Varying a minibinder against chorismate mutase

The surface this binder covers on bacterial chorismate mutase takes in the face of a beta sheet, a strand along its edge, and the neighboring loops and helices. The binder, a 68-residue miniprotein, lays a helix across the sheet and runs one of its own strands beside the target's. All structures here are modeled, so every effect on binding is a prediction rather than a measurement.

Target sequence: MNVRAIRGAITIPENTRESILEGTRELLTEIINRNAINPSDLISLIFTLTTDLNAAFPAVAARDIGLVDVPLMCASELEVPGSLSRCVRILAHLNCEKANDELNHVYLRGAKVLRPDLVK

Starting binder sequence: GMSREEAIAFFERQMELLKESDYPKAISMTIENLEEDIDPDGRPYWKAKLVFRTKEKDYILNAAFYNN

The predicted pose of the binder on its target:
């Protein structure tokens, strides 16, 4: 077993609890499904928000989909000029035998601009 | 809930993981302003400023950890 990191991002249409949690659930579900993650292999989930999103802790979305034994951390991103607005990011650390290039990083909605090389 | 010492241990572990995944050039990592708070749903959490110092600049995360 090796420790690997899977990344993802999604844009949120408005700064509301409902929008933040719905988008975070969508992103987290896609990360799990596209990588066939067994929840027991997750070491931690780290959620970040851009500073224009503050209506919810996105880690709540992990509990919504049943990830009750995974350590959760939320953090705010520092503002960087020209960075993407209203964005939730997830960094998942997991035990995994796959090589780094076999992992499926997930960029949804407006966040696809961050990884145009992953457009299929 | 979680003690202050347990929260420090948790944040230290997360900073080691983050160093490997996001901040490989960090030469030091510190926890600042560690305090307990309660979210709008009444759930307790620990918050802190996580500082990853590199030769070029500091990277700062304002972080919140839930005792799940």
């Amino acid at each position: 077993m090796n420790v690997r990191a899977i990344r993802g991002a999604i844009t949120i249409p408005e700064n509301t609890r409902e929008s933040i949690l719905e988008g975070t659930r969508e992103l987290l579900t896609e990360i799990i499904n596209r990588n066939a993650i067994n929840p027991s292999d997750l070491i931690s989930l780290i959620f970040t928000l851009t500073t224009d999103l503050n209506a919810a802790f996105p880690a709540v979305a992990a509990r919504d989909i049943g990830l009750v034994d995974v350590p959760l951390m939320c953090a705010s991103e520092l503002e960087v000029p020209g960075s993407l607005s209203r964005c939730v990011r997830i960094l998942a650390h997991l035990n995994c035998e796959k090589a780094n290039d076999e992992l499926n990083h997930v960029y949804l909605r407006g966040a696809k601009v961050l990884r145009p090389d992953l457009v299929k | 809930g979680m003690s202050r010492e347990e929260a420090i241990a948790f944040f230290e572990r997360q900073m080691e993981l983050l160093k490997e995944s996001d901040y490989p050039k960090a030469i030091s990592m510190t926890i600042e302003n560690l305090e307990e708070d309660i979210d709008p749903d009444g759930r307790p959490y620990w918050k802190a400023k996580l500082v990853f110092r590199t030769k070029e600049k500091d990277y700062i995360l304002n972080a919140a950890f839930y005792n799940n």

At each step, a script makes one or more substitutions in the parent, the best design so far, and the variant is compared with that parent.

Step 1 is F65S, and predicted affinity is much higher. Position 65, on the binder strand that pairs with the target, only grazes target Leu72 as either phenylalanine or serine. Elsewhere, binder Leu17 gains contact with target Ile43. The local contacts do not explain so large a gain, though a smaller side chain may let the strand settle more easily. This variant becomes the parent.

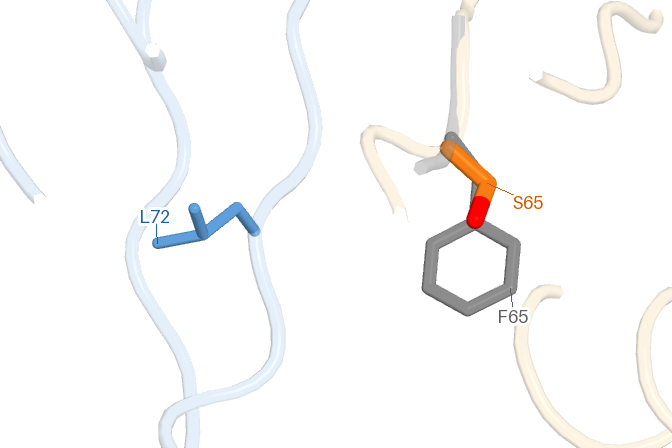
F65S beside target Leu72, with the old side chain in gray, the new one in orange and target residues in blue. Dashes in these pictures mark polar contacts in a single prediction; only those that persist from model to model count as bonds in the text.

Step 2, L17Q+L18V, gives much lower predicted affinity. In the parent's helix, Leu17 rests against target Ile43 and His93, and Leu18 against target Ile46. The variant cannot be placed reliably on the target. Making one leucine polar and shortening the other probably weakens hydrophobic packing, and both leucines stay.

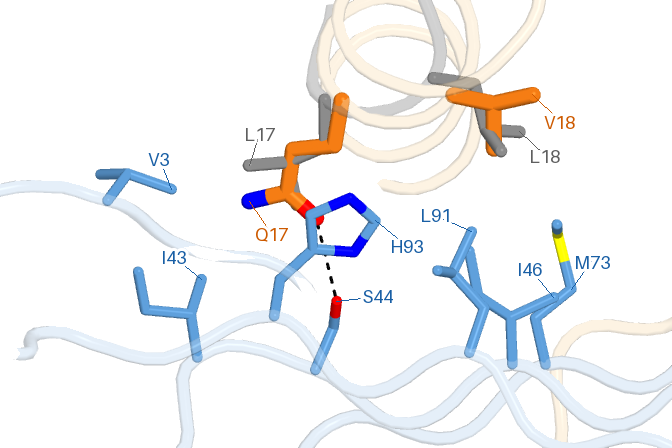
L17Q+L18V among target residues including Ile43, Ile46 and His93.

With F11I in step 3, predicted affinity is lower. Isoleucine still meets target Met73, as phenylalanine does, but other helix contacts disappear: binder Phe10 with target Met73, binder Leu17 with target Ile43, and the hydrogen bond from binder Ser21 to target His93. The aromatic ring may help seat the whole helix, and it is retained.

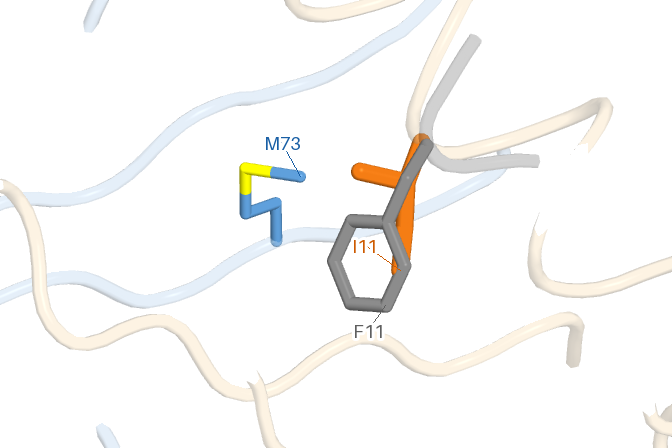
F11I next to target Met73.

Step 4 combines S21W+N68W, and predicted affinity is far lower. Binder Trp21 lies against target Ala5 and His93 and bonds through its backbone to target Arg7, but lacks serine's hydrogen bond to His93. Binder Trp68 leans on target Arg63, giving up asparagine's hydrogen bonds to that residue and the target's Val68 backbone. Bulk seems a poor exchange for these polar contacts, though either substitution could be responsible. Neither is kept.

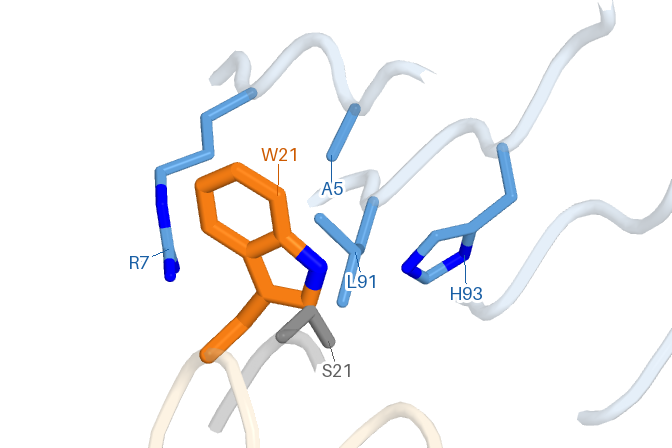
S21W with target Ala5, Arg7, Leu91 and His93.

For F10Y+L18M, step 5, predicted affinity is much lower. Binder Phe10 touches target Pro71, Leu72 and Met73; tyrosine keeps Pro71 and hydrogen bonds to the Leu72 backbone, but leaves Met73. Binder Met18 reaches target Leu91 as well as Ile46. Among other shifts, binder Ser65 gains a hydrogen bond to the target's Leu72 backbone while binder Tyr66 loses its own. The new contacts may come at the expense of strand pairing, and the parent stands.

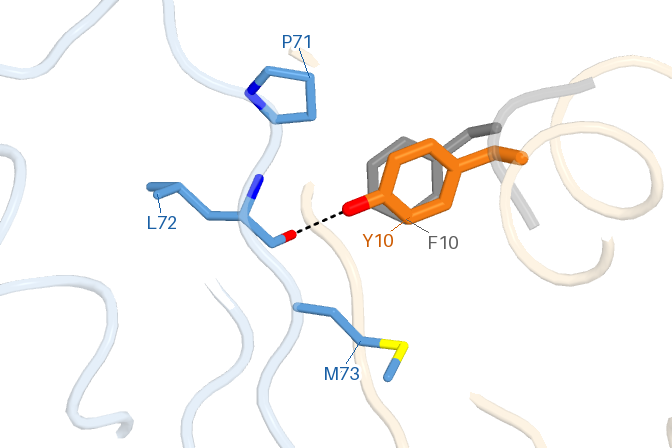
F10Y alongside target Pro71, Leu72 and Met73.

Step 6 makes S65L, and predicted affinity is sharply lower. The binder's serine hardly reaches target Leu72, yet leucine leaves the model without a dependable binding arrangement. Taken with the earlier phenylalanine, this suggests that large hydrophobic side chains suit the position poorly. Ser65 stays.

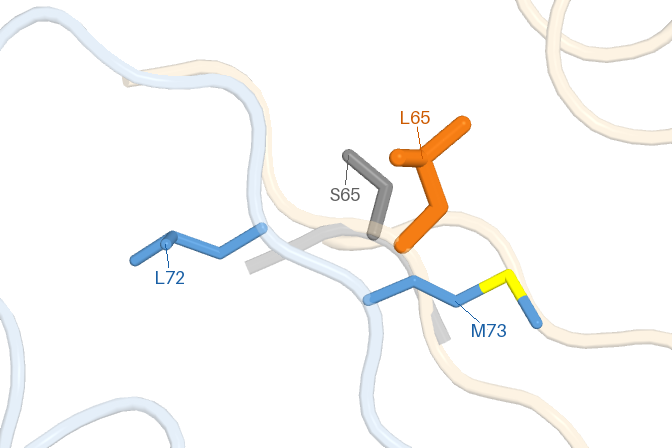
S65L near target Leu72 and Met73.

Step 7 brings D41Q+Y66I, and predicted affinity is higher. Binder Gln41 only brushes target Arg17, with which aspartate forms a salt bridge. Binder Ile66 keeps tyrosine's contacts with target Phe57 and Ala59 and its backbone bond to target Leu72, while trading target Val60 and Arg63 for Cys74. A compact hydrophobic group may fit this corner better, although this step cannot separate the two substitutions. Both carry forward.

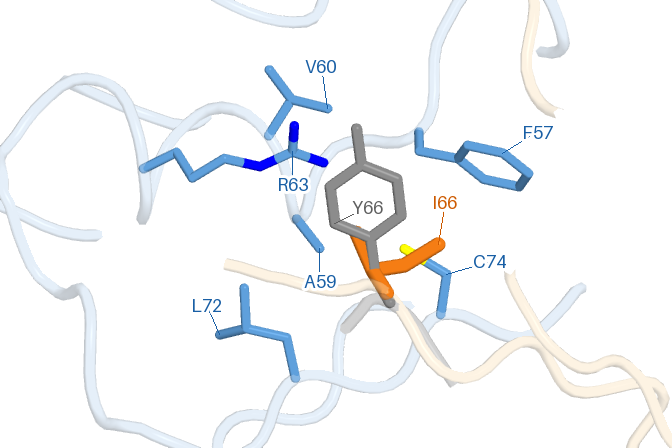
Y66I among target Phe57, Ala59, Val60, Arg63, Leu72 and Cys74.

L18P, in step 8, leaves predicted affinity much lower. Binder Leu18 sits against target Ile46, whereas the proline variant has no convincing placement. Proline cannot donate a backbone hydrogen bond, so it probably distorts the helix as well as removing leucine's reach. The parent is unchanged.

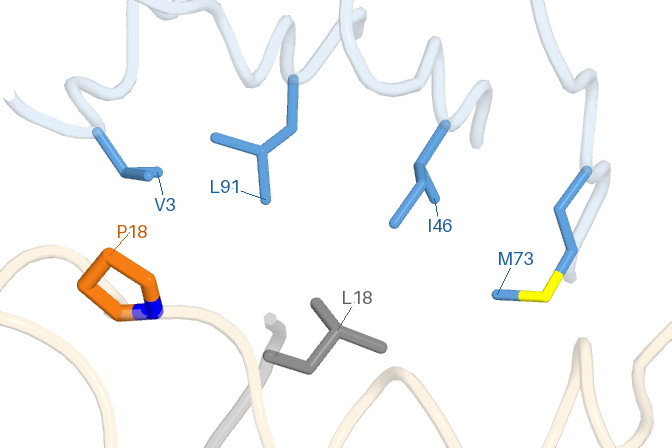
L18P laid onto the parent's pose, with target Val3, Ile46, Met73 and Leu91.

In step 9, A63F makes predicted affinity far lower. Binder Ala63 tucks against target Met73, between binder residues whose backbones bond to the target strand. With phenylalanine, the bound arrangement becomes uncertain, plausibly because a ring cannot fit where a methyl group does. Alanine remains.

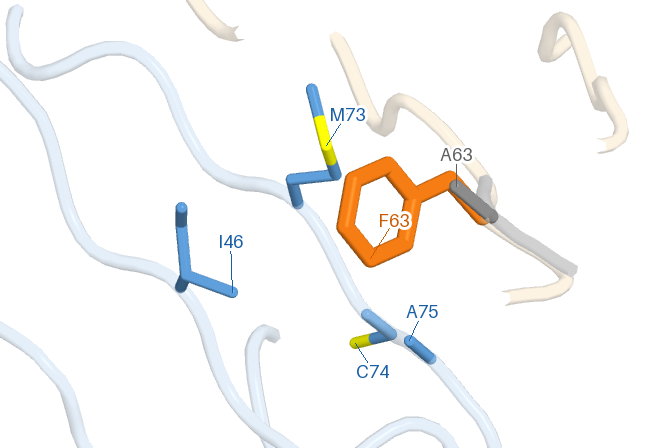
A63F with target Ile46, Met73, Cys74 and Ala75.

Step 10 is E20L+D22V, for which predicted affinity is higher. Binder Glu20 has no consistent partner, but leucine there meets target Val3. Binder Val22 gives up aspartate's salt bridge with target Arg7 and only skims target Leu91. Extending the helix's hydrophobic face may be what helps, though removing negative charge could also matter. The pair enters the parent together.

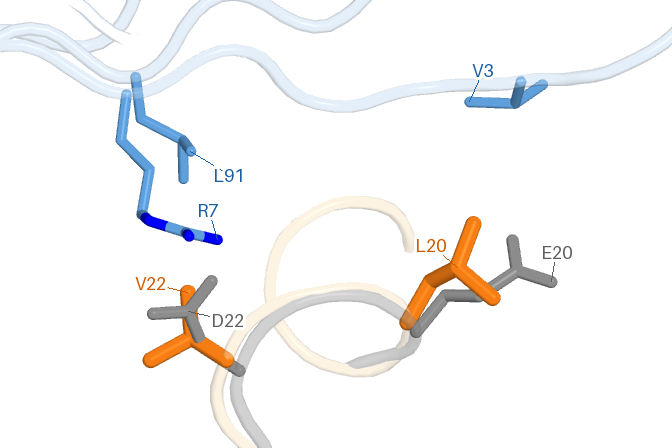
E20L+D22V near target Val3, Arg7 and Leu91.

Step 11 takes L17Q alone, and predicted affinity is much lower. Glutamine stays against target His93 and hydrogen bonds to target Ser44, but loses leucine's contact with target Ile43 and its backbone bond to His93. Binder Leu20 also leaves target Val3. The new polar bond apparently cannot replace the hydrophobic packing, so Leu17 is kept.

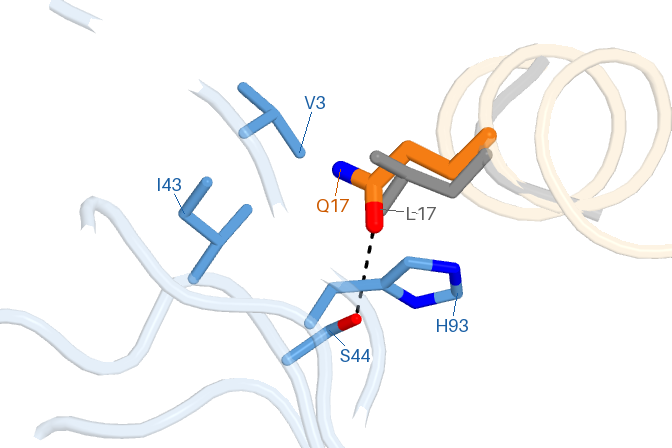
L17Q among target Val3, Ile43, Ser44 and His93.

With F11I+L17S in step 12, predicted affinity is far lower. The parent's Phe11 covers target Met73 and its Leu17 covers target Ile43 and His93; the variant yields no trustworthy complex. Shrinking both side chains probably leaves the helix too little grip, and the pair is discarded.

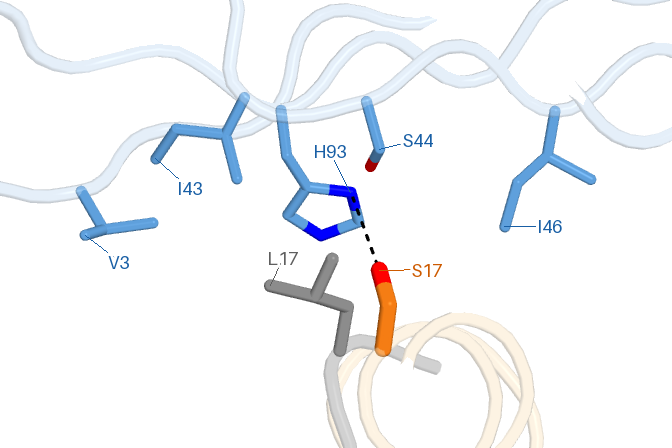
L17S with target residues including Val3, Ile43 and His93.

Step 13, F11I+N68D, has much lower predicted affinity. Here binder positions 10 and 11 both lose target Met73. Binder Asp68 forms a salt bridge with target Arg63 in place of asparagine's hydrogen bonds to the target backbone at Leu67 and Val70, and binder Ile66 loses its backbone bond to target Leu72. Aspartate's side chain cannot donate hydrogen bonds as asparagine's does, which may add to the cost of F11I. The parent holds.

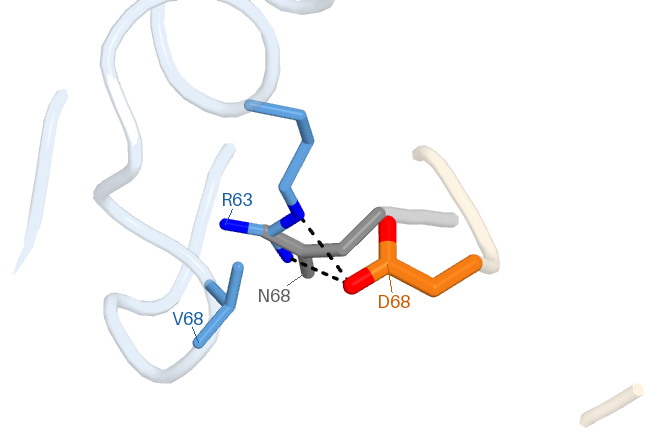
N68D near target Arg63 and Val68, with the parent laid onto the variant's pose.

Step 14 restores tyrosine with I66Y, and predicted affinity is lower. The backbone bond to target Leu72 survives, but the side chain exchanges target Phe57 and Cys74 for Val60 and Leu72. Binder Asn67 and Asn68 lose hydrogen bonds to target Arg63 and Leu67, respectively. This isolated reversal suggests that isoleucine contributes to the gain in step 7, and Ile66 stays.

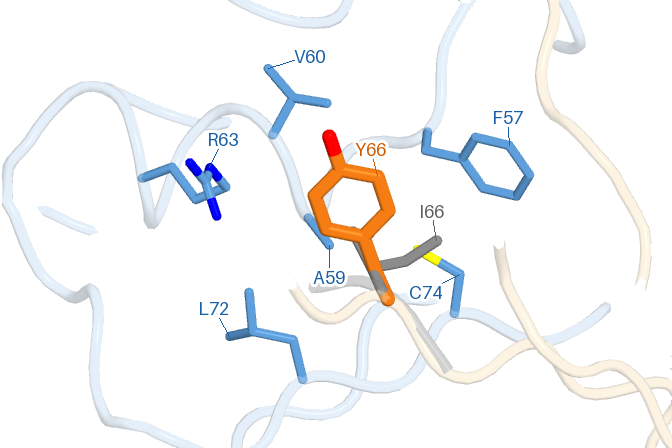
I66Y with target residues including Phe57, Val60, Leu72 and Cys74.

For A63I+A64L in step 15, predicted affinity is much lower. Binder position 63 still touches target Met73, while position 64 shifts its packing from target Phe57 to Cys74, Ala75 and Ser76. Binder Ser65 gains a backbone bond to target Cys74, but binder Ile66 loses target Phe57, Ala59 and its backbone bond to Leu72. The added bulk seems to rearrange the strand pairing. Both alanines are retained.

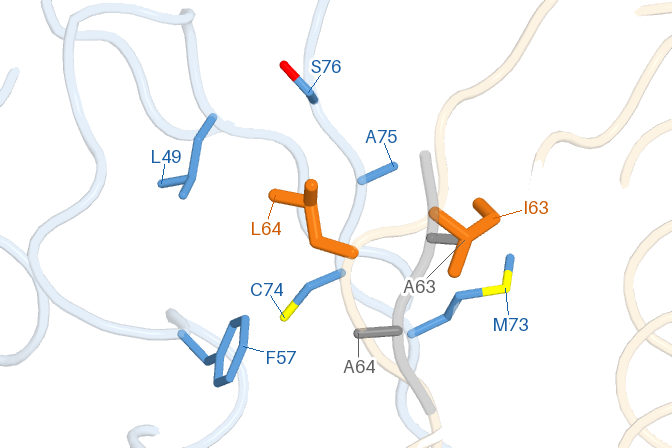
A63I+A64L beside target residues including Phe57, Met73, Cys74 and Ser76.

Step 16 introduces F10D+S21N, and predicted affinity is far lower. Binder Phe10 covers target Pro71 and Met73, whereas aspartate scarcely reaches Pro71. Binder Asn21 preserves the hydrogen bond to target His93 and adds contacts with target Ala5 and Arg7. Placing a charge by a hydrophobic patch is the likelier cause, though it is not tested alone. Neither substitution is kept.

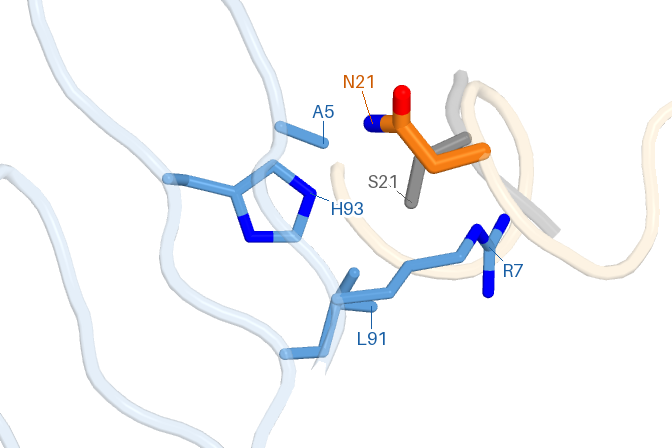
S21N with target Ala5, Arg7, Leu91 and His93.

The best design overall comes from step 10 and carries E20L+D22V+D41Q+F65S+Y66I. Its predicted affinity is much higher than the starting binder's, and its interface is modeled with confidence.

Final binder sequence: GMSREEAIAFFERQMELLKLSVYPKAISMTIENLEEDIDPQGRPYWKAKLVFRTKEKDYILNAASINN

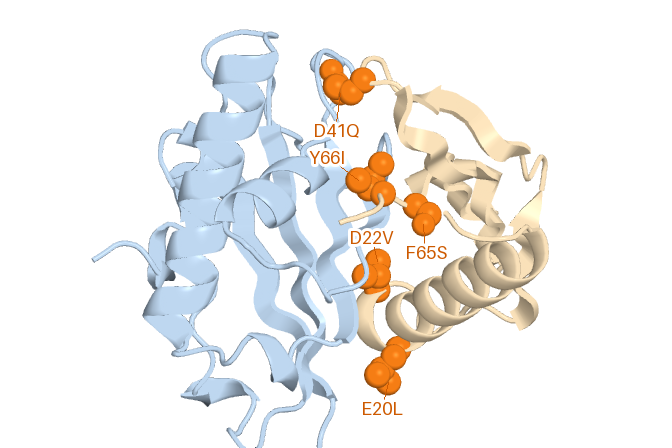
The final complex, with the target in pale blue, the binder in pale orange and side chains that differ from the start as orange spheres.

The predictions favor a binder helix with a hydrophobic face: phenylalanines at 10 and 11 over target Met73, and leucines at 17, 18 and 20 against target Ile43, Ile46 and Val3, respectively. Beside them, binder Gln14 and Ser21 supply hydrogen bonds to target Ser44 and His93.

Along the target's edge strand, they favor backbone pairing with Leu72, Cys74 and Ser76, supported by small residues at binder positions 63 to 65, isoleucine at 66 and a hydrogen-bonding asparagine at 68. The starting salt bridges to target Arg7 and Arg17 appear dispensable. What the predictions argue against is bulk in the pairing strand, proline in the helix, and polar or shortened side chains at the helix's hydrophobic anchors.